# Designing a minibinder against a DUF4377 domain-containing protein

The starting design is a 65-residue minibinder that rests two helices and nearby loops against its target, a DUF4377 domain-containing protein from Pseudomonadota. Every structure and binding effect described here is computed, and none is measured.

Target sequence: MSYRLTLLALGAALLAGCASPTAPARQGPAPAMEQLQGEWKQTGAGDKGILLRIDQQRLFAKAGCNGMFGPAAIDGGKLRAERLASTLMMCPPEAMQRDAKLSRQLEAGMDVSLDGERLKLSDGKDALIFERQPQGEIKFIYVAAERKACTGVAPMQCLQVRADKSKPWELHYGEIEGFQPEPGVAYRLRIKEVKVDNPPADASSIRWILDLVVEQEVVKKP

Starting design: MPKFKIYVSDKLLKELSPFFKDKDEIQEEFDKFVEENGFEDADEALYEFMSELYDALEEDRRRRR

Computed backbone of the complex, before any changes:
Amino acid sequence: MSYRLTLLALGAALLAGCASPTAPARQGPAPAMEQLQGEWKQTGAGDKGILLRIDQQRLFAKAGCNGMFGPAAIDGGKLRAERLASTLMMCPPEAMQRDAKLSRQLEAGMDVSLDGERLKLSDGKDALIFERQPQGEIKFIYVAAERKACTGVAPMQCLQVRADKSKPWELHYGEIEGFQPEPGVAYRLRIKEVKVDNPPADASSIRWILDLVVEQEVVKKP
Amino acid sequence: MPKFKIYVSDKLLKELSPFFKDKDEIQEEFDKFVEENGFEDADEALYEFMSELYDALEEDRRRRR
Repeated sequence: MSYRLTLLALGAALLAGCASPTAPARQGPAPAMEQLQGEWKQTGAGDKGILLRIDQQRLFAKAGCNGMFGPAAIDGGKLRAERLASTLMMCPPEAMQRDAKLSRQLEAGMDVSLDGERLKLSDGKDALIFERQPQGEIKFIYVAAERKACTGVAPMQCLQVRADKSKPWELHYGEIEGFQPEPGVAYRLRIKEVKVDNPPADASSIRWILDLVVEQEVVKKP
Repeated sequence: MPKFKIYVSDKLLKELSPFFKDKDEIQEEFDKFVEENGFEDADEALYEFMSELYDALEEDRRRRR
């Protein structure tokens, strides 16, 4: 009967302890590679944020200048990528140092955790926080230096876009997410086109999200 | 002159040796791949090229068993 009395006494203390939000039991097992599939962007870093793409047992990453790619796995709760190939562009040293640092971190392995659409990689010194990116098609577009008057629900100013220089300008009735064009500047953009399932009645079925500004040119007016 | 230059470490080259004898040959095949598929983005080109190489390597390893 001492075990039953101990359980009752521990039951009262365990009710307080079992309700503790800091209990390790809230930390589930490390995620599997299947849960990490897709594209990820580091939060809070703007255009210097790390891009991470995981497809099956392979990883692509870019921290500054040169993208890198190689086989990847989760072992012992650590995401590890070895034998990375990379592009070899000349960039400012700071950007290339970010690539080198990330390469070393991935080769050594980083503690990995997943909380909904947020991915965390940590090596005990740095914590890299990512948000899952919507799945979509990569496209390149030109954006004209000037908006053009157009009529949507009400009179507005539309972006002028085209797929390539041989095509006529087309009106784009909306904005490109993450893109803040300056008046008088023409652009070539790499965008992600995301199909919106069941859009609201007065909203587009397509989202354009800025991925990279490829080129920009100041267009002077007389 | 290549549209996009790539780096492959000596360790990775050794793994790819069933397919390539040196880094110059890898770069030449990458150049062809970029041109034939019309890549305008180095990241995407690297991603697709290396994915195909690893698929081939895994297939080759499977057949040797």

Near the binder's N-terminus, Lys5 and Tyr7 form backbone hydrogen bonds with target Leu88 and Ser86, and helix 1 lies against target Arg83. Helix 3 sets Leu46, Tyr47, Met50 and Tyr54 around target Phe69, while nearby acidic side chains pair with target Arg53, Arg58, Lys62 and Arg190. Each round alters the best design so far, called the template. Residues belong to the binder unless marked as the target's.

Round 1. If we introduce Ile6Glu, does binding go down? Result: yes, it is predicted to drop sharply. Ile6, in the N-terminal loop, only grazes target Ser86, Thr87 and Leu88. The variant cannot be placed reliably, so contacts offer no explanation. Possibly a charge here unsettles the stretch that pairs with the target's backbone.

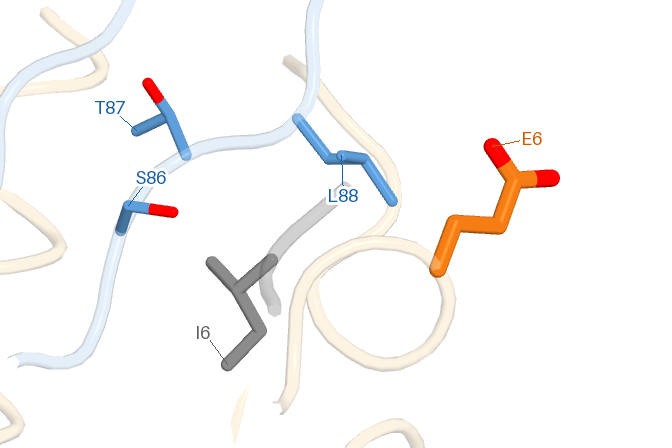
Ile6Glu laid onto the template's pose near target Ser86, Thr87 and Leu88, with the old side chain gray, the new one orange and target residues blue. Only one of the repeated predictions is pictured each time, with dashes for its possible hydrogen bonds; the text goes by what most predictions agree on, which may be fewer bonds.

Round 2. Would Ser51Glu bind the target better or worse than the template? Result: neither; predicted binding is about the same. In helix 3, Ser51 has a backbone hydrogen bond to target Arg58. Glutamate forms a salt bridge with that arginine and touches target Phe69. An exposed charge pair may gain little over contact with water, and the change is not kept.

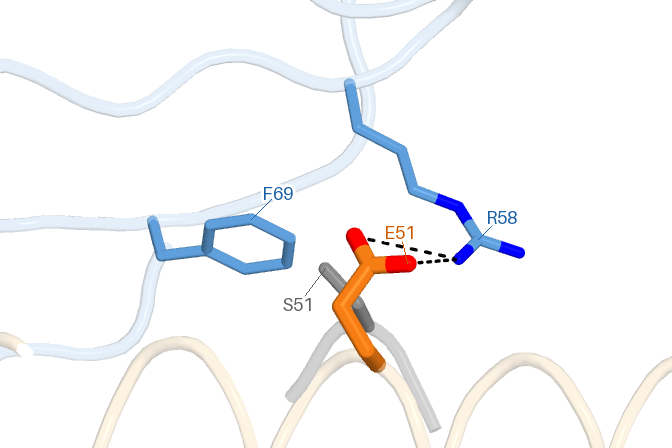
Ser51Glu beside target Arg58 and Phe69.

Round 3. If we swap in Met50Leu, does the binder hold on any differently? Result: not really; the modelled hold is much as before. Met50 in helix 3 touches target Phe69 and Ala85, whereas the shorter leucine reaches only the phenylalanine. Elsewhere, Ser9 gains hydrogen bonds to the backbone of target Leu84. Gains and losses may cancel, and Met50 stays.

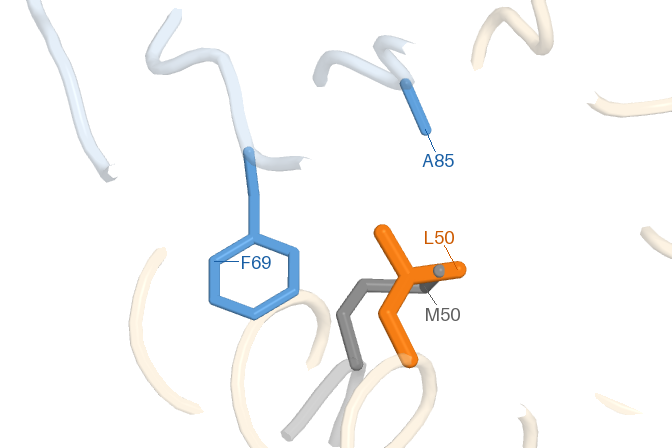
Met50Leu with target Phe69 and Ala85.

Round 4. Should we worry that Leu12Met/Asp41Asn/Tyr54Lys might wreck binding? Result: yes, binding is predicted to worsen greatly. The binder shifts, and position 12 in helix 1 moves from target Arg83 and Ala85 to target Phe69. Neutral Asn41 loses the loop's salt bridge to target Arg190 and its contact with target Phe140. Lys54 gives up the tyrosine's packing and brings a positive charge close to target Arg58. Both charge changes plausibly hurt on this basic surface, though neither is tested alone.

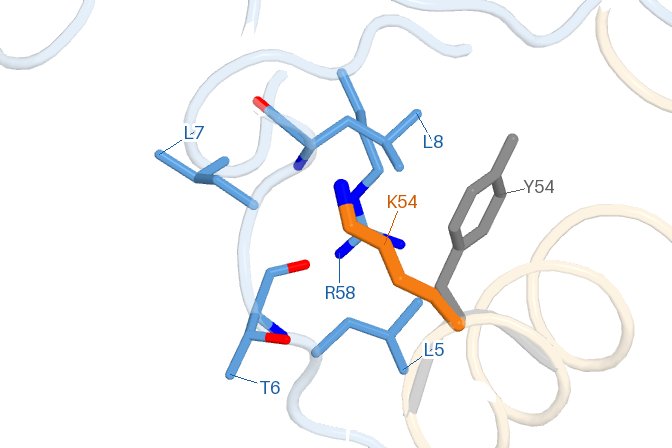
Tyr54Lys with target Arg58 and Leu5 through Leu8, the old binder laid onto the new pose.

Round 5. Does Leu46Pro cost us anything in binding? Result: yes, predicted binding weakens. Leu46 in helix 3 nestles among target Met68, Phe69, Ala85, Ser86 and Thr87, while proline reaches only target Phe69 and Thr87. Proline also lacks the backbone NH that helices use for hydrogen bonding, so both poorer packing and helix strain may contribute.

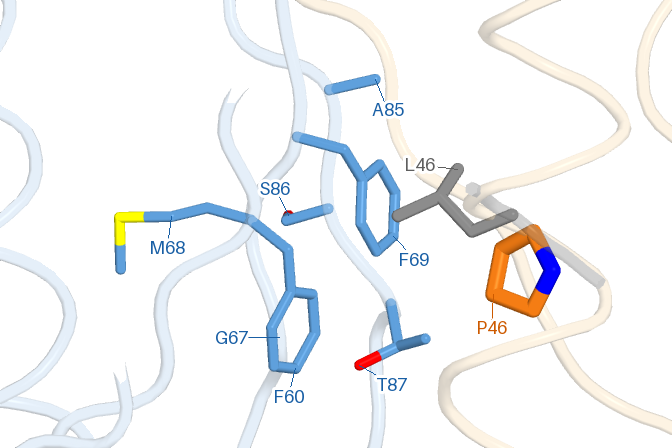
Leu46Pro amid target Phe60, Gly67 to Phe69, and Ala85 to Thr87.

Round 6. If we introduce Tyr54Met, does binding go down? Result: no, it is predicted to go up. Tyr54 in helix 3 touches target Phe69 and Pro71 and hydrogen bonds to the backbone of target Arg83. Methionine lies against target Arg58 and Pro71 instead, and its flexibility may let the helix settle more comfortably. Ser9 again bonds to target Leu84, although that came with no benefit in round 3. This variant becomes the template.

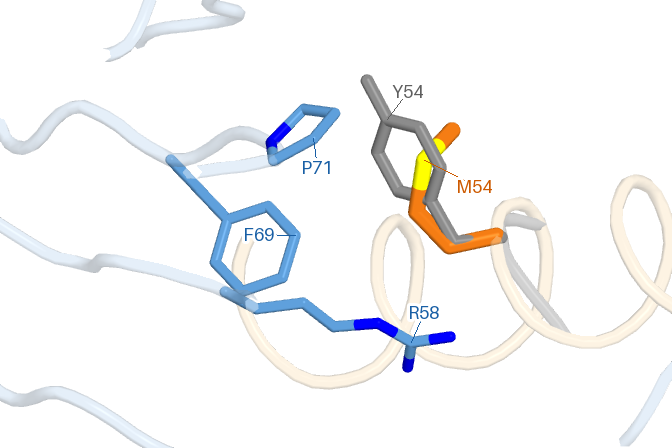
Tyr54Met with target Arg58, Phe69 and Pro71, the old binder laid onto the new pose.

Round 7. Would Lys11Phe/Glu52Asp/Leu53Ile bind better or worse than the template? Result: worse, by prediction. In the current template, Lys11 of helix 1 forms a salt bridge with target Glu82. Phenylalanine leans on target Arg83 instead, while Glu15 stops packing there and Ser9 loses its bonds to target Leu84. Positions 52 and 53 make no lasting target contact before or after, but aspartate and isoleucine suit helices less well and may weaken helix 3.

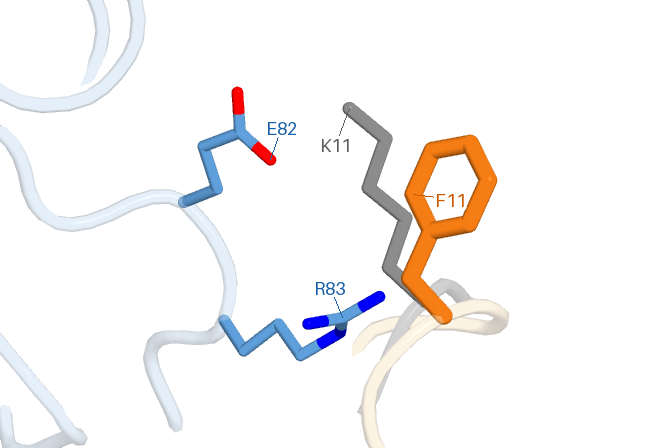
Lys11Phe beside target Glu82 and Arg83.

Round 8. If we swap in Lys11Glu, does the binder hold on any differently? Result: not really; computed binding is about level. The salt bridge to target Glu82 disappears, Glu11 just brushes target Arg83, and Ser9 again loses its bonds. Either these links matter little, or a regained salt bridge from Glu44 to target Arg53 compensates. The template is unchanged.

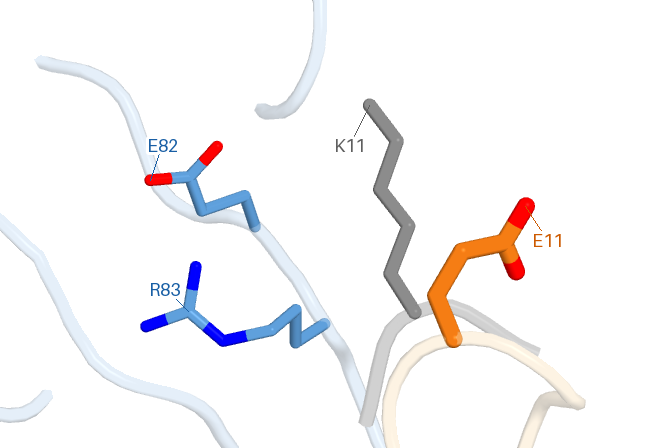
Lys11Glu beside target Glu82 and Arg83.

Round 9. Should we worry that Lys5Pro/Lys11Glu/Leu46Phe might wreck binding? Result: no, it is expected to enhance it. Pro5 keeps the backbone hydrogen bond with target Leu88 and now also packs against it, while Glu11 rests on target Arg83. Phe46 retains the leucine's contacts and adds target Phe60 and Met68, suggesting that the larger ring fills this hydrophobic patch better. Lys11Glu alone was neutral, which points toward the other two changes without separating them. All three enter the template.

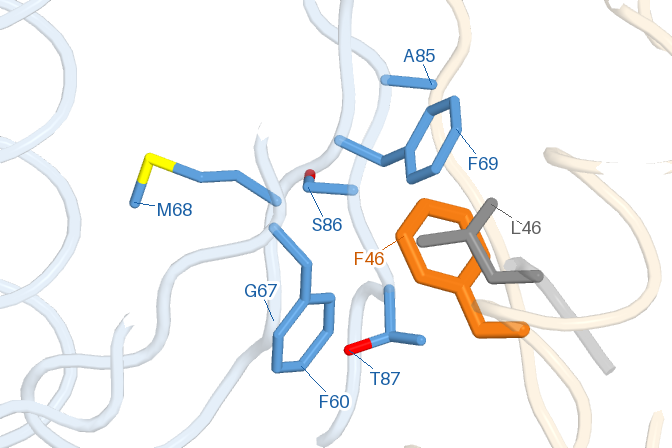
Leu46Phe amid target Phe60, Gly67 to Phe69, and Ala85 to Thr87.

Round 10. Does Phe4Tyr cost us anything? Result: no cost; predicted binding holds. Either ring at this loop position lies against target Met89, and the added hydroxyl finds no partner on the target. Phe4 stays in the template.

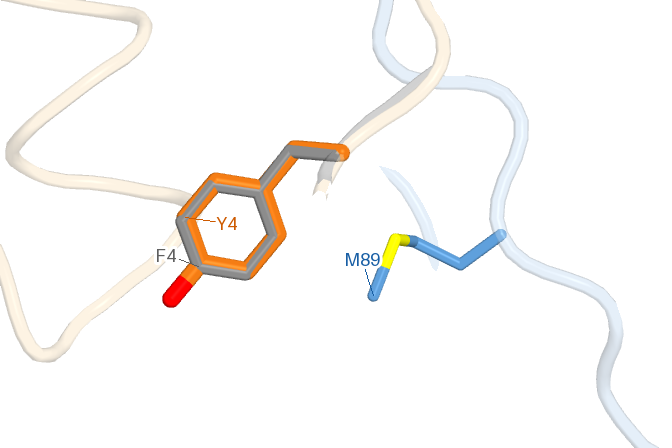
Phe4Tyr next to target Met89.

Round 11. If we introduce Leu12Gln/Glu15Asp/Met54Glu, does binding go down? Result: yes, it drops in the prediction. In helix 1, Gln12 packs against target Arg83, which leucine only skimmed, and Asp15 preserves the salt bridge to it. Glu54 still touches target Arg58 but loses the methionine's contact with target Phe69. Making two hydrophobic positions polar may loosen packing, though the blame cannot be divided.

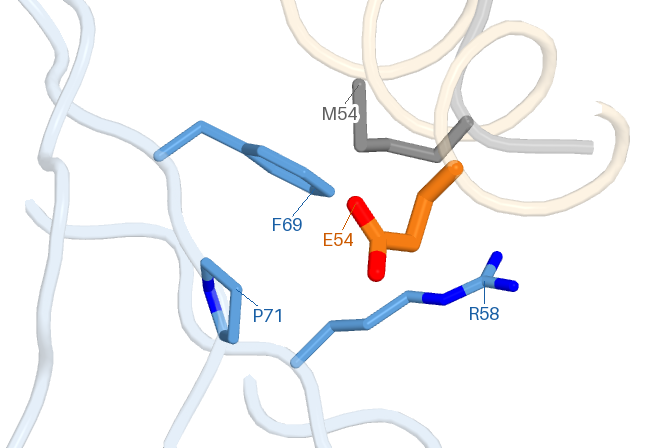
Met54Glu with target Arg58, Phe69 and Pro71.

Round 12. Would Phe4Trp/Ser9Pro/Glu58Asp bind better or worse than the template? Result: better, as modelled. Loop residue Ser9 has only glancing contact in this template, whereas proline sits against target Arg83, Leu84 and Ala85 and may stiffen the approach to helix 1. Trp4 touches target Met89 less than phenylalanine does, and Ala42 picks up contact there. Binder Asp58 keeps the salt bridge to target Arg58. Proline is a plausible but unproven source of the gain, and all three changes carry forward.

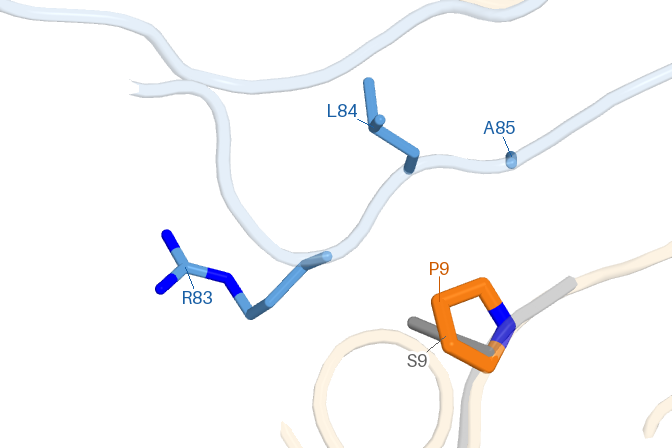
Ser9Pro with target Arg83, Leu84 and Ala85.

Round 13. If we swap in Glu15Trp/Phe46Tyr/Asp55Leu, does the binder hold on any differently? Result: yes, its predicted hold is far weaker. No dependable bound structure emerges. The changes remove the acids that pair with target Arg83 and Arg58, and add a hydroxyl to the closely surrounded ring at position 46. Any of these could be responsible.

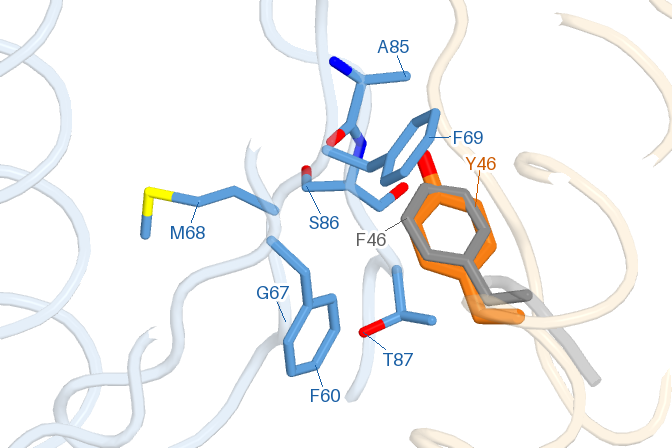
Phe46Tyr with target Phe60, Gly67 to Phe69, and Ala85 to Thr87.

Round 14. Should we worry that Ile6Trp/Pro9Val/Tyr47Ile might wreck binding? Result: yes, a large loss is predicted. The binder shifts on the target. Trp6 loses the isoleucine's contact with target Thr87, and Val9 reaches only target Arg83. In helix 3, Tyr47 spans target Arg53, Phe60 and Phe69, but the smaller isoleucine meets only target Phe60. Thinner packing at several sites probably adds up.

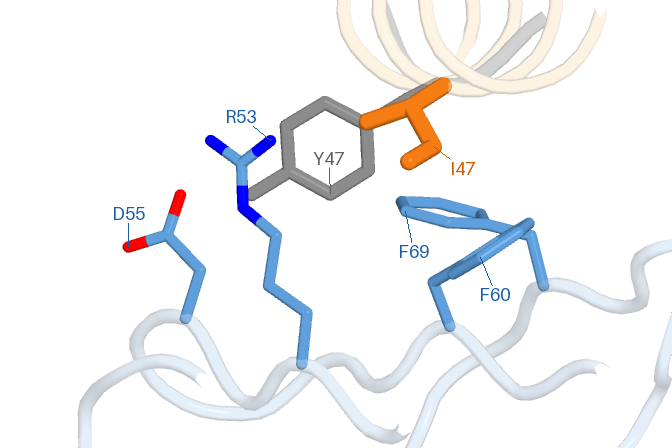
Tyr47Ile with target Arg53, Asp55, Phe60 and Phe69.

Round 15. Does Ile6Thr/Glu44Asn/Met54Ala cost us anything? Result: no cost; computed binding is about the same. Thr6 touches the target only lightly, Asn44 gives up the salt bridge to target Arg53, and Phe46 loses some packing. Ala54, though small, still meets target Arg58 and Phe69. The contacts do not explain why the losses are tolerated, and the template stays as it is.

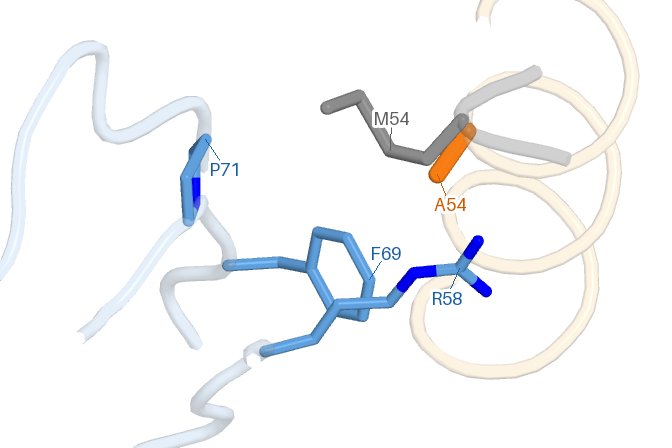
Met54Ala with target Arg58, Phe69 and Pro71.

Round 16. If we introduce Tyr7Met/Phe46Arg/Ser51Thr, does binding go down? Result: yes, it is predicted to fall steeply. The variant has no trustworthy placement. In the template, Tyr7 lies on target Leu88, Ser51 bonds to target Arg58, and Phe46 occupies the hydrophobic patch. Burying arginine's charge in that patch is a likely problem, although the other changes may contribute.

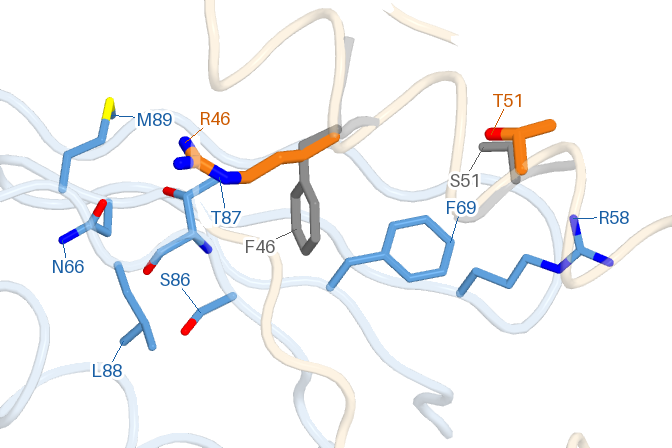
Phe46Arg/Ser51Thr laid onto the template's pose, with target Arg58, Asn66, Phe69 and Ser86 to Met89.

Round 17. Would Tyr7Val/Ala42Arg/Phe46Met bind better or worse than the template? Result: worse, according to the prediction. Val7 keeps the backbone bond with target Ser86 but no longer covers target Leu88. Arg42 in helix 3 gains a hydrogen bond to the backbone of target Cys65, yet sits near the like charge of target Lys62. Met46 loses the ring's contacts with target Phe60 and Ala85. Repulsion and reduced packing may outweigh the new bond.

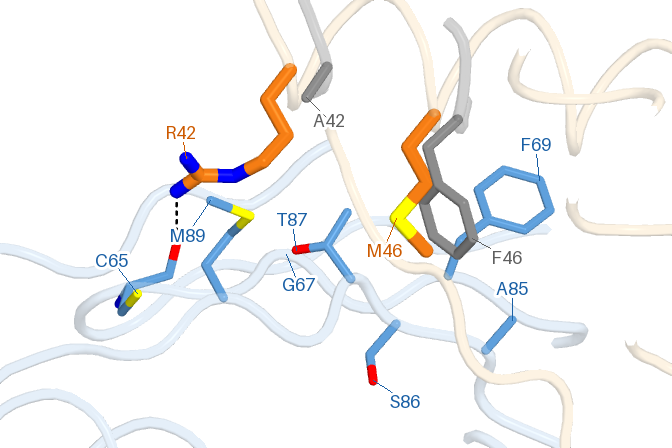
Ala42Arg/Phe46Met with target Cys65, Gly67, Phe69, Ala85 to Thr87, and Met89.

The best design is the template from round 12, which is predicted to bind far better than the start and has a confidently modelled interface. It carries Phe4Trp/Lys5Pro/Ser9Pro/Lys11Glu/Leu46Phe/Tyr54Met/Glu58Asp.

Final design: MPKWPIYVPDELLKELSPFFKDKDEIQEEFDKFVEENGFEDADEAFYEFMSELMDALDEDRRRRR

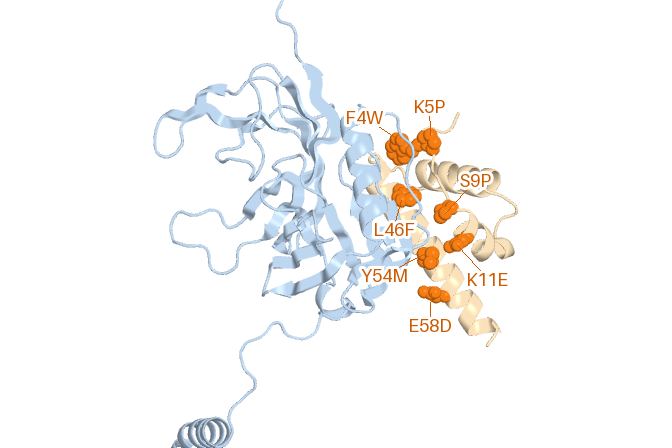
The final complex, with the target pale blue, the binder pale orange and side chains that differ from the start as orange spheres.

What does this target want from a binder? The predictions favor a hydrophobic face on helix 3, centered on target Phe60 and Phe69: phenylalanine at 46, tyrosine at 47, and methionine or leucine at 50. At 54, methionine is favored over tyrosine, and alanine appears tolerable. They also favor an N-terminal loop whose positions 5 and 7 pair with the backbone of target Leu88 and Ser86, with isoleucine at 6, tyrosine at 7 and prolines at 5 and 9. Many of these preferences come from grouped changes and remain inferences.

Around that core, the favored design meets the target's basic side chains with acids: Glu15 for target Arg83, Glu40 and Asp41 for target Arg188 and Arg190, Asp43 for target Lys62, and Asp55 and Asp58 for target Arg58. The salt bridge from Glu44 seems dispensable, and an extra one from position 51 adds no predicted benefit.

The predictions argue most directly against glutamate at 6 and proline at 46. With less certainty, they discourage a charge at 54, a charge or hydroxyl at 46, loss of the aromatic rings at 7 and 47, removal of the acids at 15, 41 and 55, and positive side chains beside target Arg58 or Lys62.